Side-chain swaps in a minibinder against a tautomerase cis-CaaD-like protein

The target was a tautomerase cis-CaaD-like domain-containing protein from leotiomyceta.

Target sequence: MPIWKIFHGPETFTDATERHELARRITDFYVSRKLPAYYVNVQYFPLSPDRYYTGGNPISKTVFVEILHVARHWDRKDRAWATGLKDSIDGILRPYTIDKGLHLEFAVQESPVELWRINGIDPPESFPPEEHEQAARNKAKLDELRKNPQ

Starting binder sequence: GKEEEELIKQIKENIALTESVTKDLEKAKDDDDAFDYEMIGEEISLIYLMIEIDYEKHKDNPEIRKLFKKLTKKFKKGRKAYHKYMKMVEEMHQ

Structure prediction before any mutation:
Amino acid sequence: MPIWKIFHGPETFTDATERHELARRITDFYVSRKLPAYYVNVQYFPLSPDRYYTGGNPISKTVFVEILHVARHWDRKDRAWATGLKDSIDGILRPYTIDKGLHLEFAVQESPVELWRINGIDPPESFPPEEHEQAARNKAKLDELRKNPQ
Amino acid sequence: GKEEEELIKQIKENIALTESVTKDLEKAKDDDDAFDYEMIGEEISLIYLMIEIDYEKHKDNPEIRKLFKKLTKKFKKGRKAYHKYMKMVEEMHQ
């Protein structure tokens, strides 16, 4: 469920072919990590100069990308993983931004899985063990009833 | 109908994804991708539970029954590989 919100000036990303190409490159990155393509969302937000300010001044040659990922419960002490992720994101965005003389900023935000809901269903634990299987099934059935009351 | 065709597509896609992840998990010898496997495993499990709910509505379709039985086999194999891998990762940190 990655969501990329790409905020940019009105003269950036004006070509629909370029927007489609970048959205596909972003999608391909997650597909290479085994995520289904239909879970990847890319949104473009053109902002006129009177709607985009830095240091109190209007700007037009900045790209800011907010990236939302589902968070996990386990310890995030692996700096190599974080660096690898940022390097990958930078490599995807750089030809469309920095290499064209634009200022690029991005940040990855993580949303706790406990605060996530997808089409009315709470996400289960990964591959629930056999002793948790019936509880996971019961939870999904209750979520479905809440979504589609009879 | 259209609902059954969409369910068949979802089952086939989840079989393929689960098989691919299972093979990767069985080959993995380090913890480099453990976070990715947890995230993908959550996704596979969510889709499996959603398919099971829809399957209950279409049990009378023999093609859907056959595909869901196959998916269940692949899911159980994936679960076994996942927990074996995560146990290995846990032991690396001791």

None of these binders was made or assayed; structures and outcomes alike are computed predictions.

The first mutant changed glutamate 42 to asparagine and glutamate 43 to valine, both in the binder's second helix, and was predicted to be a tighter partner than the starting design. Asn42 kept the backbone hydrogen bond to target Ser126, added another bond to that serine and reached the backbone of Pro124. Val43 gave up a hydrogen bond to target Tyr39 but extended its packing to Met1, Leu35 and Pro36, a largely nonpolar patch that plausibly suited valine. Either swap could have been responsible, and both were carried forward as the current lead.

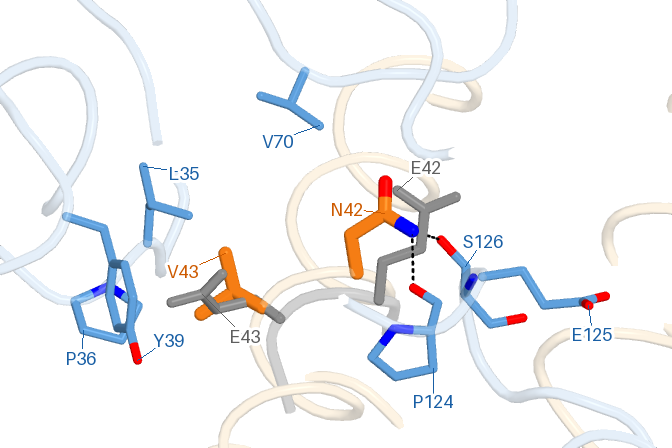
Glutamate 42 to asparagine and glutamate 43 to valine near target Tyr39, Pro124 and Ser126, with old side chains gray, new ones orange and target residues blue. In every panel, a dashed line is a polar contact in that particular model; the text counts only contacts that most of the models share.

Following leucine 17 to histidine in the first helix and arginine 79 to tyrosine in the third, predicted binding was far worse than the current lead's. Leu17 had rested against target Lys34 and Pro36, while Arg79 had touched target Phe127, hydrogen-bonded to the Pro128 backbone and paired with Glu133. Tyrosine could not replace that salt bridge, though no reliable complex emerged to show what went wrong.

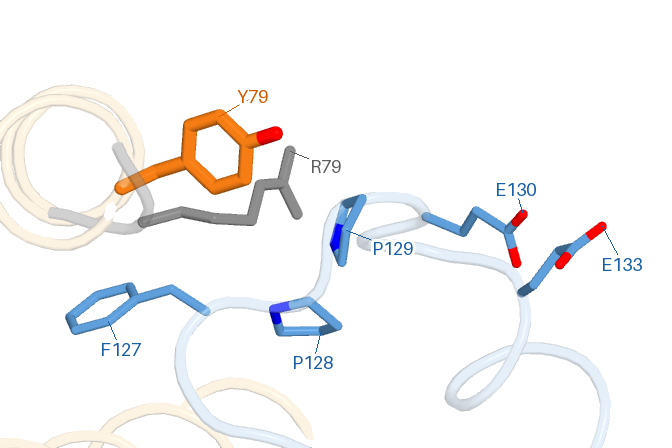
Arginine 79 to tyrosine, with target Phe127, Pro128 and Glu133.

The mutant combining leucine 17 to glutamate with glutamate 52 to aspartate underperformed the current lead in modelled binding. Glu17 still met target Pro36 but lost Lys34, as did binder Val21. Asp52, in the second helix, preserved the salt bridge to target Arg137, so thinner packing along the first helix seemed the likelier cause.

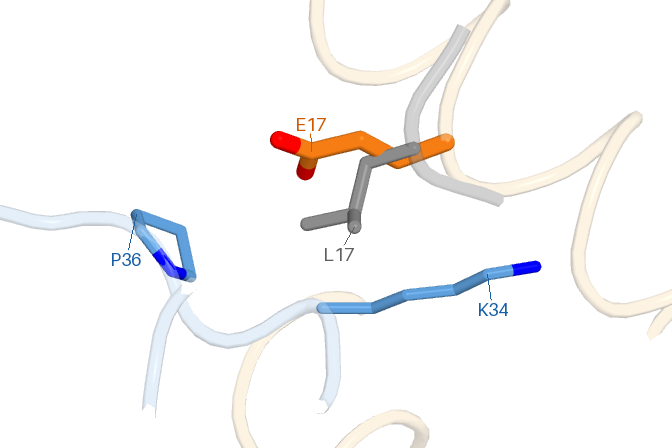
Leucine 17 to glutamate, beside target Lys34 and Pro36.

For isoleucine 44 to glutamate, in the second helix, the interface was predicted to bind worse. Both side chains touched target Phe127, but a carboxylate was probably a poor neighbor for that nonpolar ring. Binder Met39 also lost its packing with target Tyr30, and binder Asn42 with target Ser126.

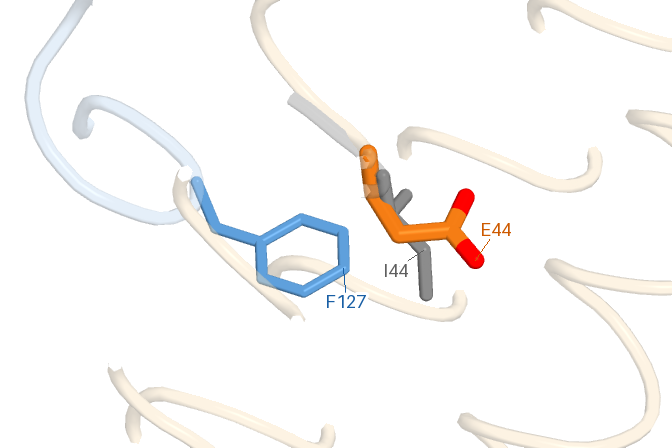
Isoleucine 44 to glutamate, beside target Phe127.

With isoleucine 47 to alanine and arginine 79 to isoleucine built in, the binder was expected to be a much looser partner. Ile47, in the second helix, had leaned on target Tyr39. Alanine offered less surface there, and isoleucine lacked the arginine's charge for target Glu133. Either loss might have mattered, but the mutant could not be placed with confidence.

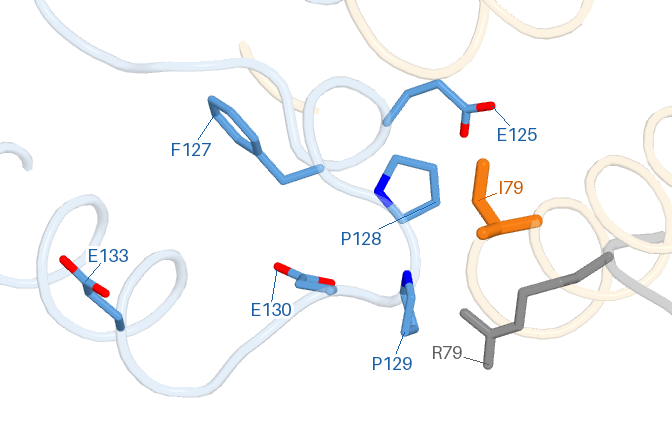
Arginine 79 to isoleucine, near target Phe127, Glu130 and Glu133.

After isoleucine 53 to alanine and arginine 79 to leucine, the target was predicted to be bound far more weakly, with no dependable binding geometry. Ile53, late in the second helix, had contacted target Ala140 and Glu144. Every replacement of Arg79 had now accompanied a collapse, which implicated the arginine, although it was never changed alone.

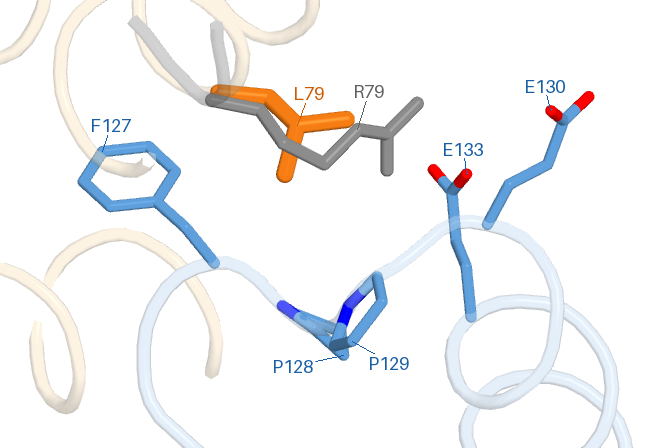
Arginine 79 to leucine, near target Phe127, Pro128 and Glu133.

The computed binding of the phenylalanine 35 to serine mutant roughly paralleled the current lead's. Early in the second helix, Phe35 had lain against target His69, Ala71, Trp81 and Glu110; serine instead hydrogen-bonded to the backbone of target His73. That bond and a new salt bridge from binder Asp36 to target Arg72 may have offset the lost packing. The swap was not kept.

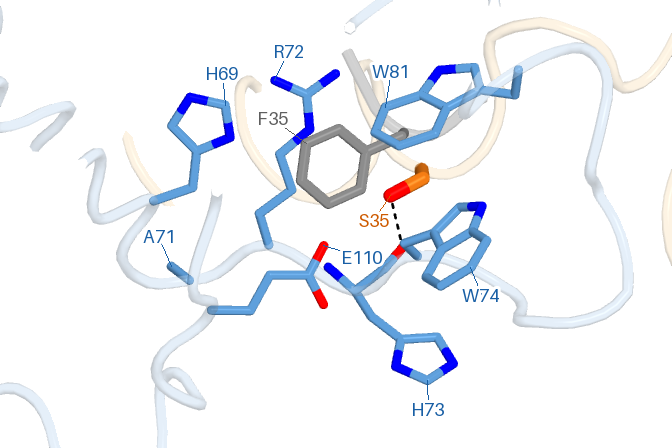
Phenylalanine 35 to serine, among target His69, Ala71, His73 and Trp81.

For serine 45 to phenylalanine with histidine 83 to threonine, the modelled interface bound far worse. From the second and third helices, Ser45 and His83 had both hydrogen-bonded to the backbone of target Phe127. A bulky phenyl ring could not make that bond, and threonine may have been too short, but there was no trustworthy structure to check.

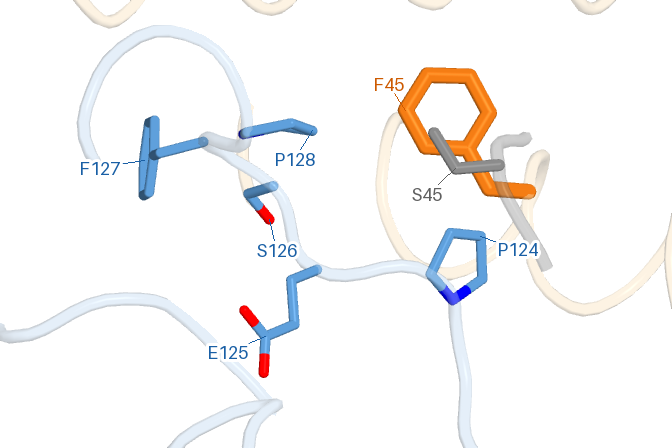
Serine 45 to phenylalanine, along the target loop from Pro124 to Pro128.

Introducing isoleucine 47 to phenylalanine and glycine 78 to methionine gave a far looser predicted partner, with no convincing placement on the target. Ile47 had contacted target Tyr39, and Gly78, in the third helix, had only grazed target Phe127. Both swaps added bulk, so crowding at either site was plausible.

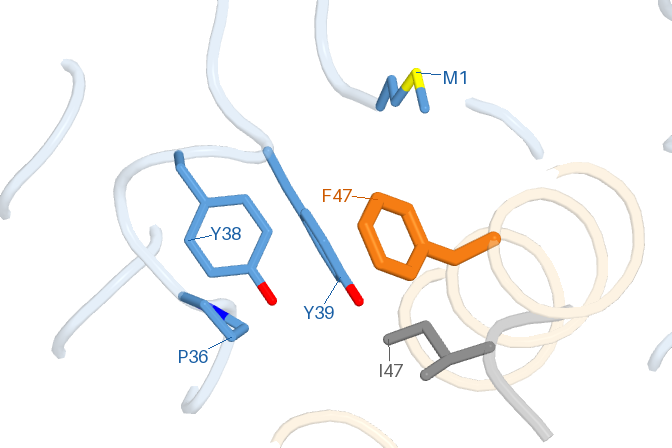
Isoleucine 47 to phenylalanine, near target Pro36, Tyr38 and Tyr39.

Following tyrosine 82 to proline, the target was expected to be bound far worse. Tyr82 had covered target Ser126 and Phe127, whereas proline held no consistent contact. The binder shifted, its Val21 leaving target Lys34 for Phe127. Besides removing the aromatic ring, proline probably disturbed the third helix, since it cannot donate a backbone hydrogen bond.

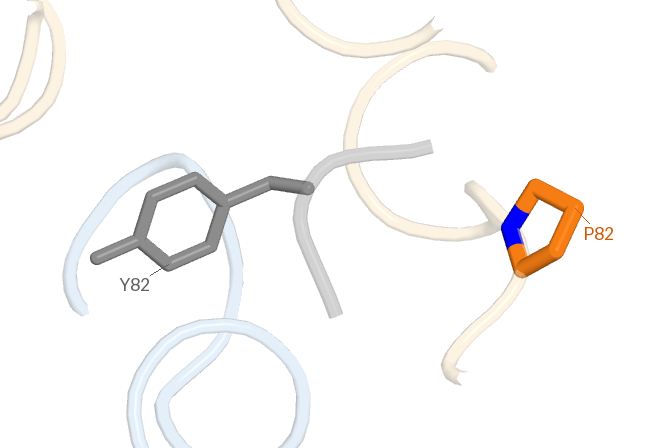
Tyrosine 82 to proline, with the old binder laid onto the new pose.

The mutant with aspartate 33 to methionine and glutamate 52 to aspartate outperformed the current lead in predicted binding. In the loop before the second helix, Asp33 had scarcely reached target Arg33, whereas methionine lay against it. Asp52 kept the salt bridge to target Arg137 while no longer sitting close to the like charge of Glu133. Added packing and reduced repulsion may both have helped, though Asp52 had earlier appeared in a losing pair and neither swap was isolated. Both entered the current lead.

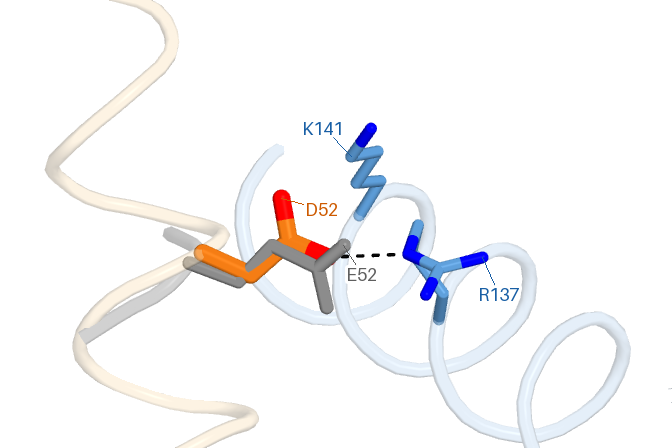
Glutamate 52 to aspartate, with target Arg137 and Lys141.

For isoleucine 47 to glutamate, the interface was computed to bind better. Glu47 retained the packing on target Tyr39 and added hydrogen bonds to both Tyr38 and Tyr39. Its methylenes apparently stood in for isoleucine while its carboxylate found polar partners, which the ring of target Phe127 could not offer a glutamate at binder position 44. This mutant became the current lead.

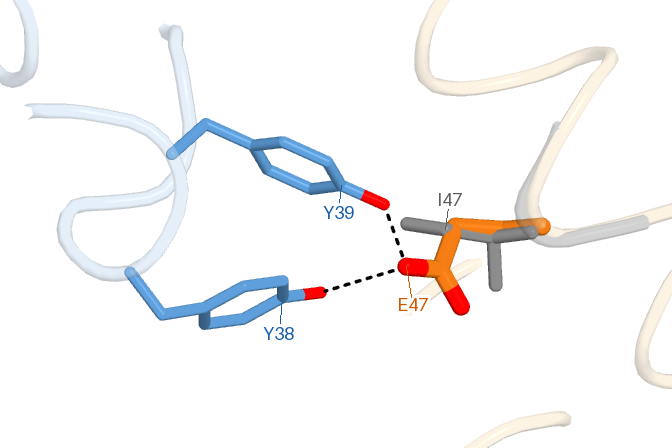
Isoleucine 47 to glutamate, beside target Tyr38 and Tyr39.

With glycine 78 to leucine engineered in, the binder was predicted to be a much looser partner. Leucine made fuller contact with target Phe127 than glycine had, but target Ser126 lost its hydrogen bond from binder Tyr82 and its packing with binder Asn42. The extra bulk may have unseated this target loop, as methionine might have done earlier.

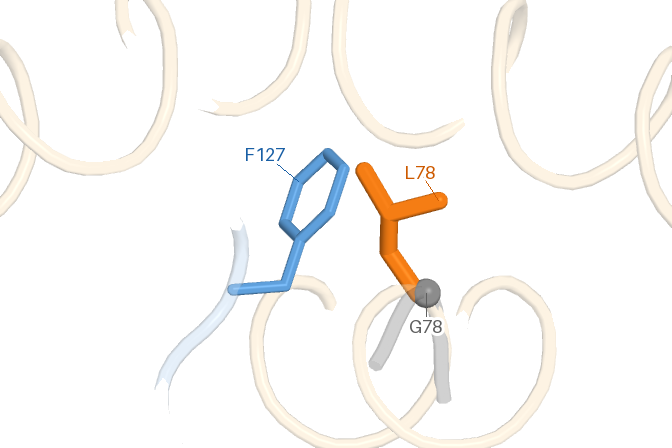
Glycine 78 to leucine, beside target Phe127.

After leucine 49 to aspartate and phenylalanine 75 to valine, modelled binding fell far below the current lead's. In the second helix, Leu49 had touched target Ala136, while aspartate met Arg137 instead. In the third, Val75 still reached target Phe127 but offered less surface than the ring. Losing nonpolar bulk at either position could have explained the result.

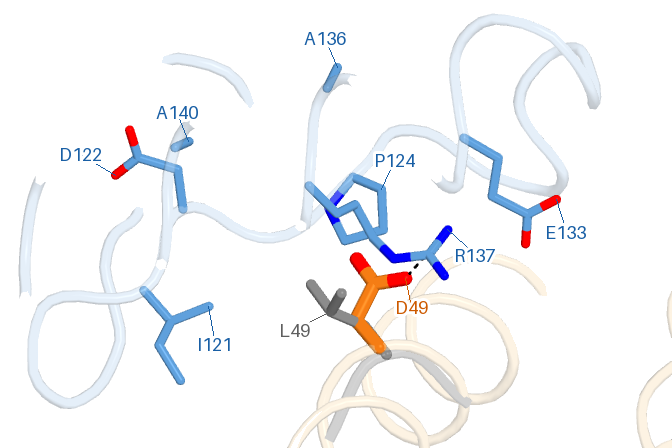
Leucine 49 to aspartate, near target Pro124, Ala136 and Arg137.

The mutant with tyrosine 82 to histidine and methionine 92 to tyrosine greatly underperformed the current lead in computed binding. His82 preserved the contacts with target Ser126 and Phe127. Near the binder's C-terminus, Met92 had merely brushed target Lys77, and tyrosine found no steady partner. Binder Ala34 and His93 lost touch with target Trp74 and Arg76, respectively, but the contacts did not readily explain so large a drop.

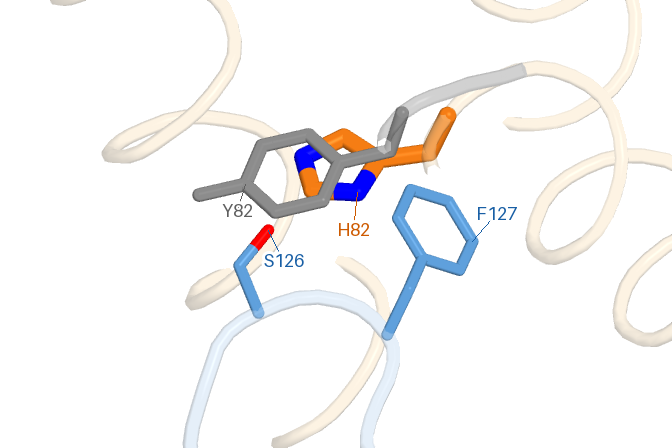
Tyrosine 82 to histidine, with target Ser126 and Phe127.

For glutamate 38 to leucine with valine 43 to tryptophan, both in the second helix, the predicted interface bound far worse. Leu38 stayed against target Arg72 but forfeited the salt bridge. Trp43 added target Met1 and Pro2 to valine's contacts, while binder Met39 and Ser45 lost their packing on target Leu35 and Pro124, respectively. The missing charge, an oversized ring or both may have been to blame.

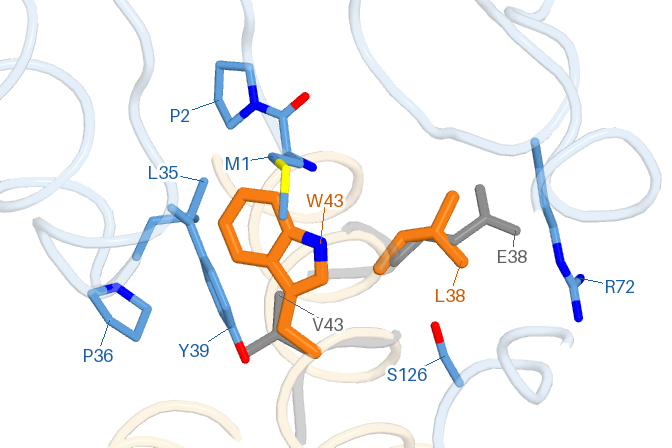
Valine 43 to tryptophan and glutamate 38 to leucine, with target Leu35, Pro36, Tyr39 and Arg72.

Putting alanine 34 to tryptophan and glycine 41 to asparagine into the second helix gave a far looser predicted partner. Ala34 had sat against target Trp74, and Gly41 had lain just within reach of target Ser126 and Phe127. There may have been no room for larger residues, but no credible complex was obtained to confirm it.

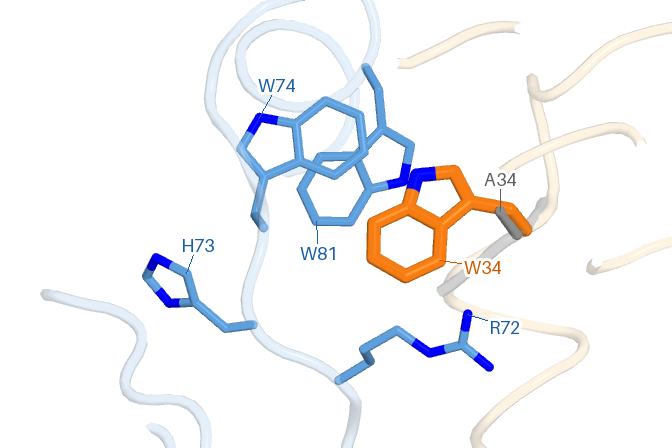
Alanine 34 to tryptophan, near target Arg72, Trp74 and Trp81.

The best design overall carried aspartate 33 to methionine, glutamate 42 to asparagine, glutamate 43 to valine, isoleucine 47 to glutamate and glutamate 52 to aspartate. It was predicted to bind far better than the start, with a confidently modelled interface.

Final binder sequence: GKEEEELIKQIKENIALTESVTKDLEKAKDDDMAFDYEMIGNVISLEYLMIDIDYEKHKDNPEIRKLFKKLTKKFKKGRKAYHKYMKMVEEMHQ

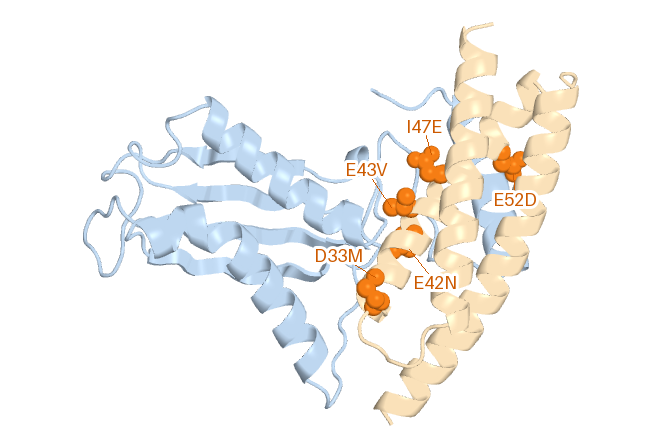
The whole final complex, with the target pale blue, the binder pale orange and side chains that differ from the start as orange spheres.

Taken together, the predictions favored a binder whose second and third helices cradled the target loop from Pro124 to Pro129. Binder Asn42, Ser45 and His83 supplied hydrogen bonds to its backbone, while Ile44, Phe75 and Tyr82 gave target Phe127 nonpolar and aromatic neighbors. Binder Arg79 appeared to need both reach and positive charge, linking that loop to target Glu130 and Glu133.

Around this core, the favored design placed a compact hydrophobe at 43 against target Leu35 and Pro36, and a glutamate at 47 against Tyr38 and Tyr39. It had acids at 38 and 52 facing target Arg72 and Arg137, and nonpolar side chains at 17, 33, 49 and 53. Apart from Glu47, these outer preferences rested on paired swaps, while position 35 tolerated either phenylalanine or serine. The predictions argued most directly against a carboxylate at 44, bulk at 78 and proline at 82, and more tentatively against replacing Arg79 or putting larger side chains at 34, 41, 43 or 45.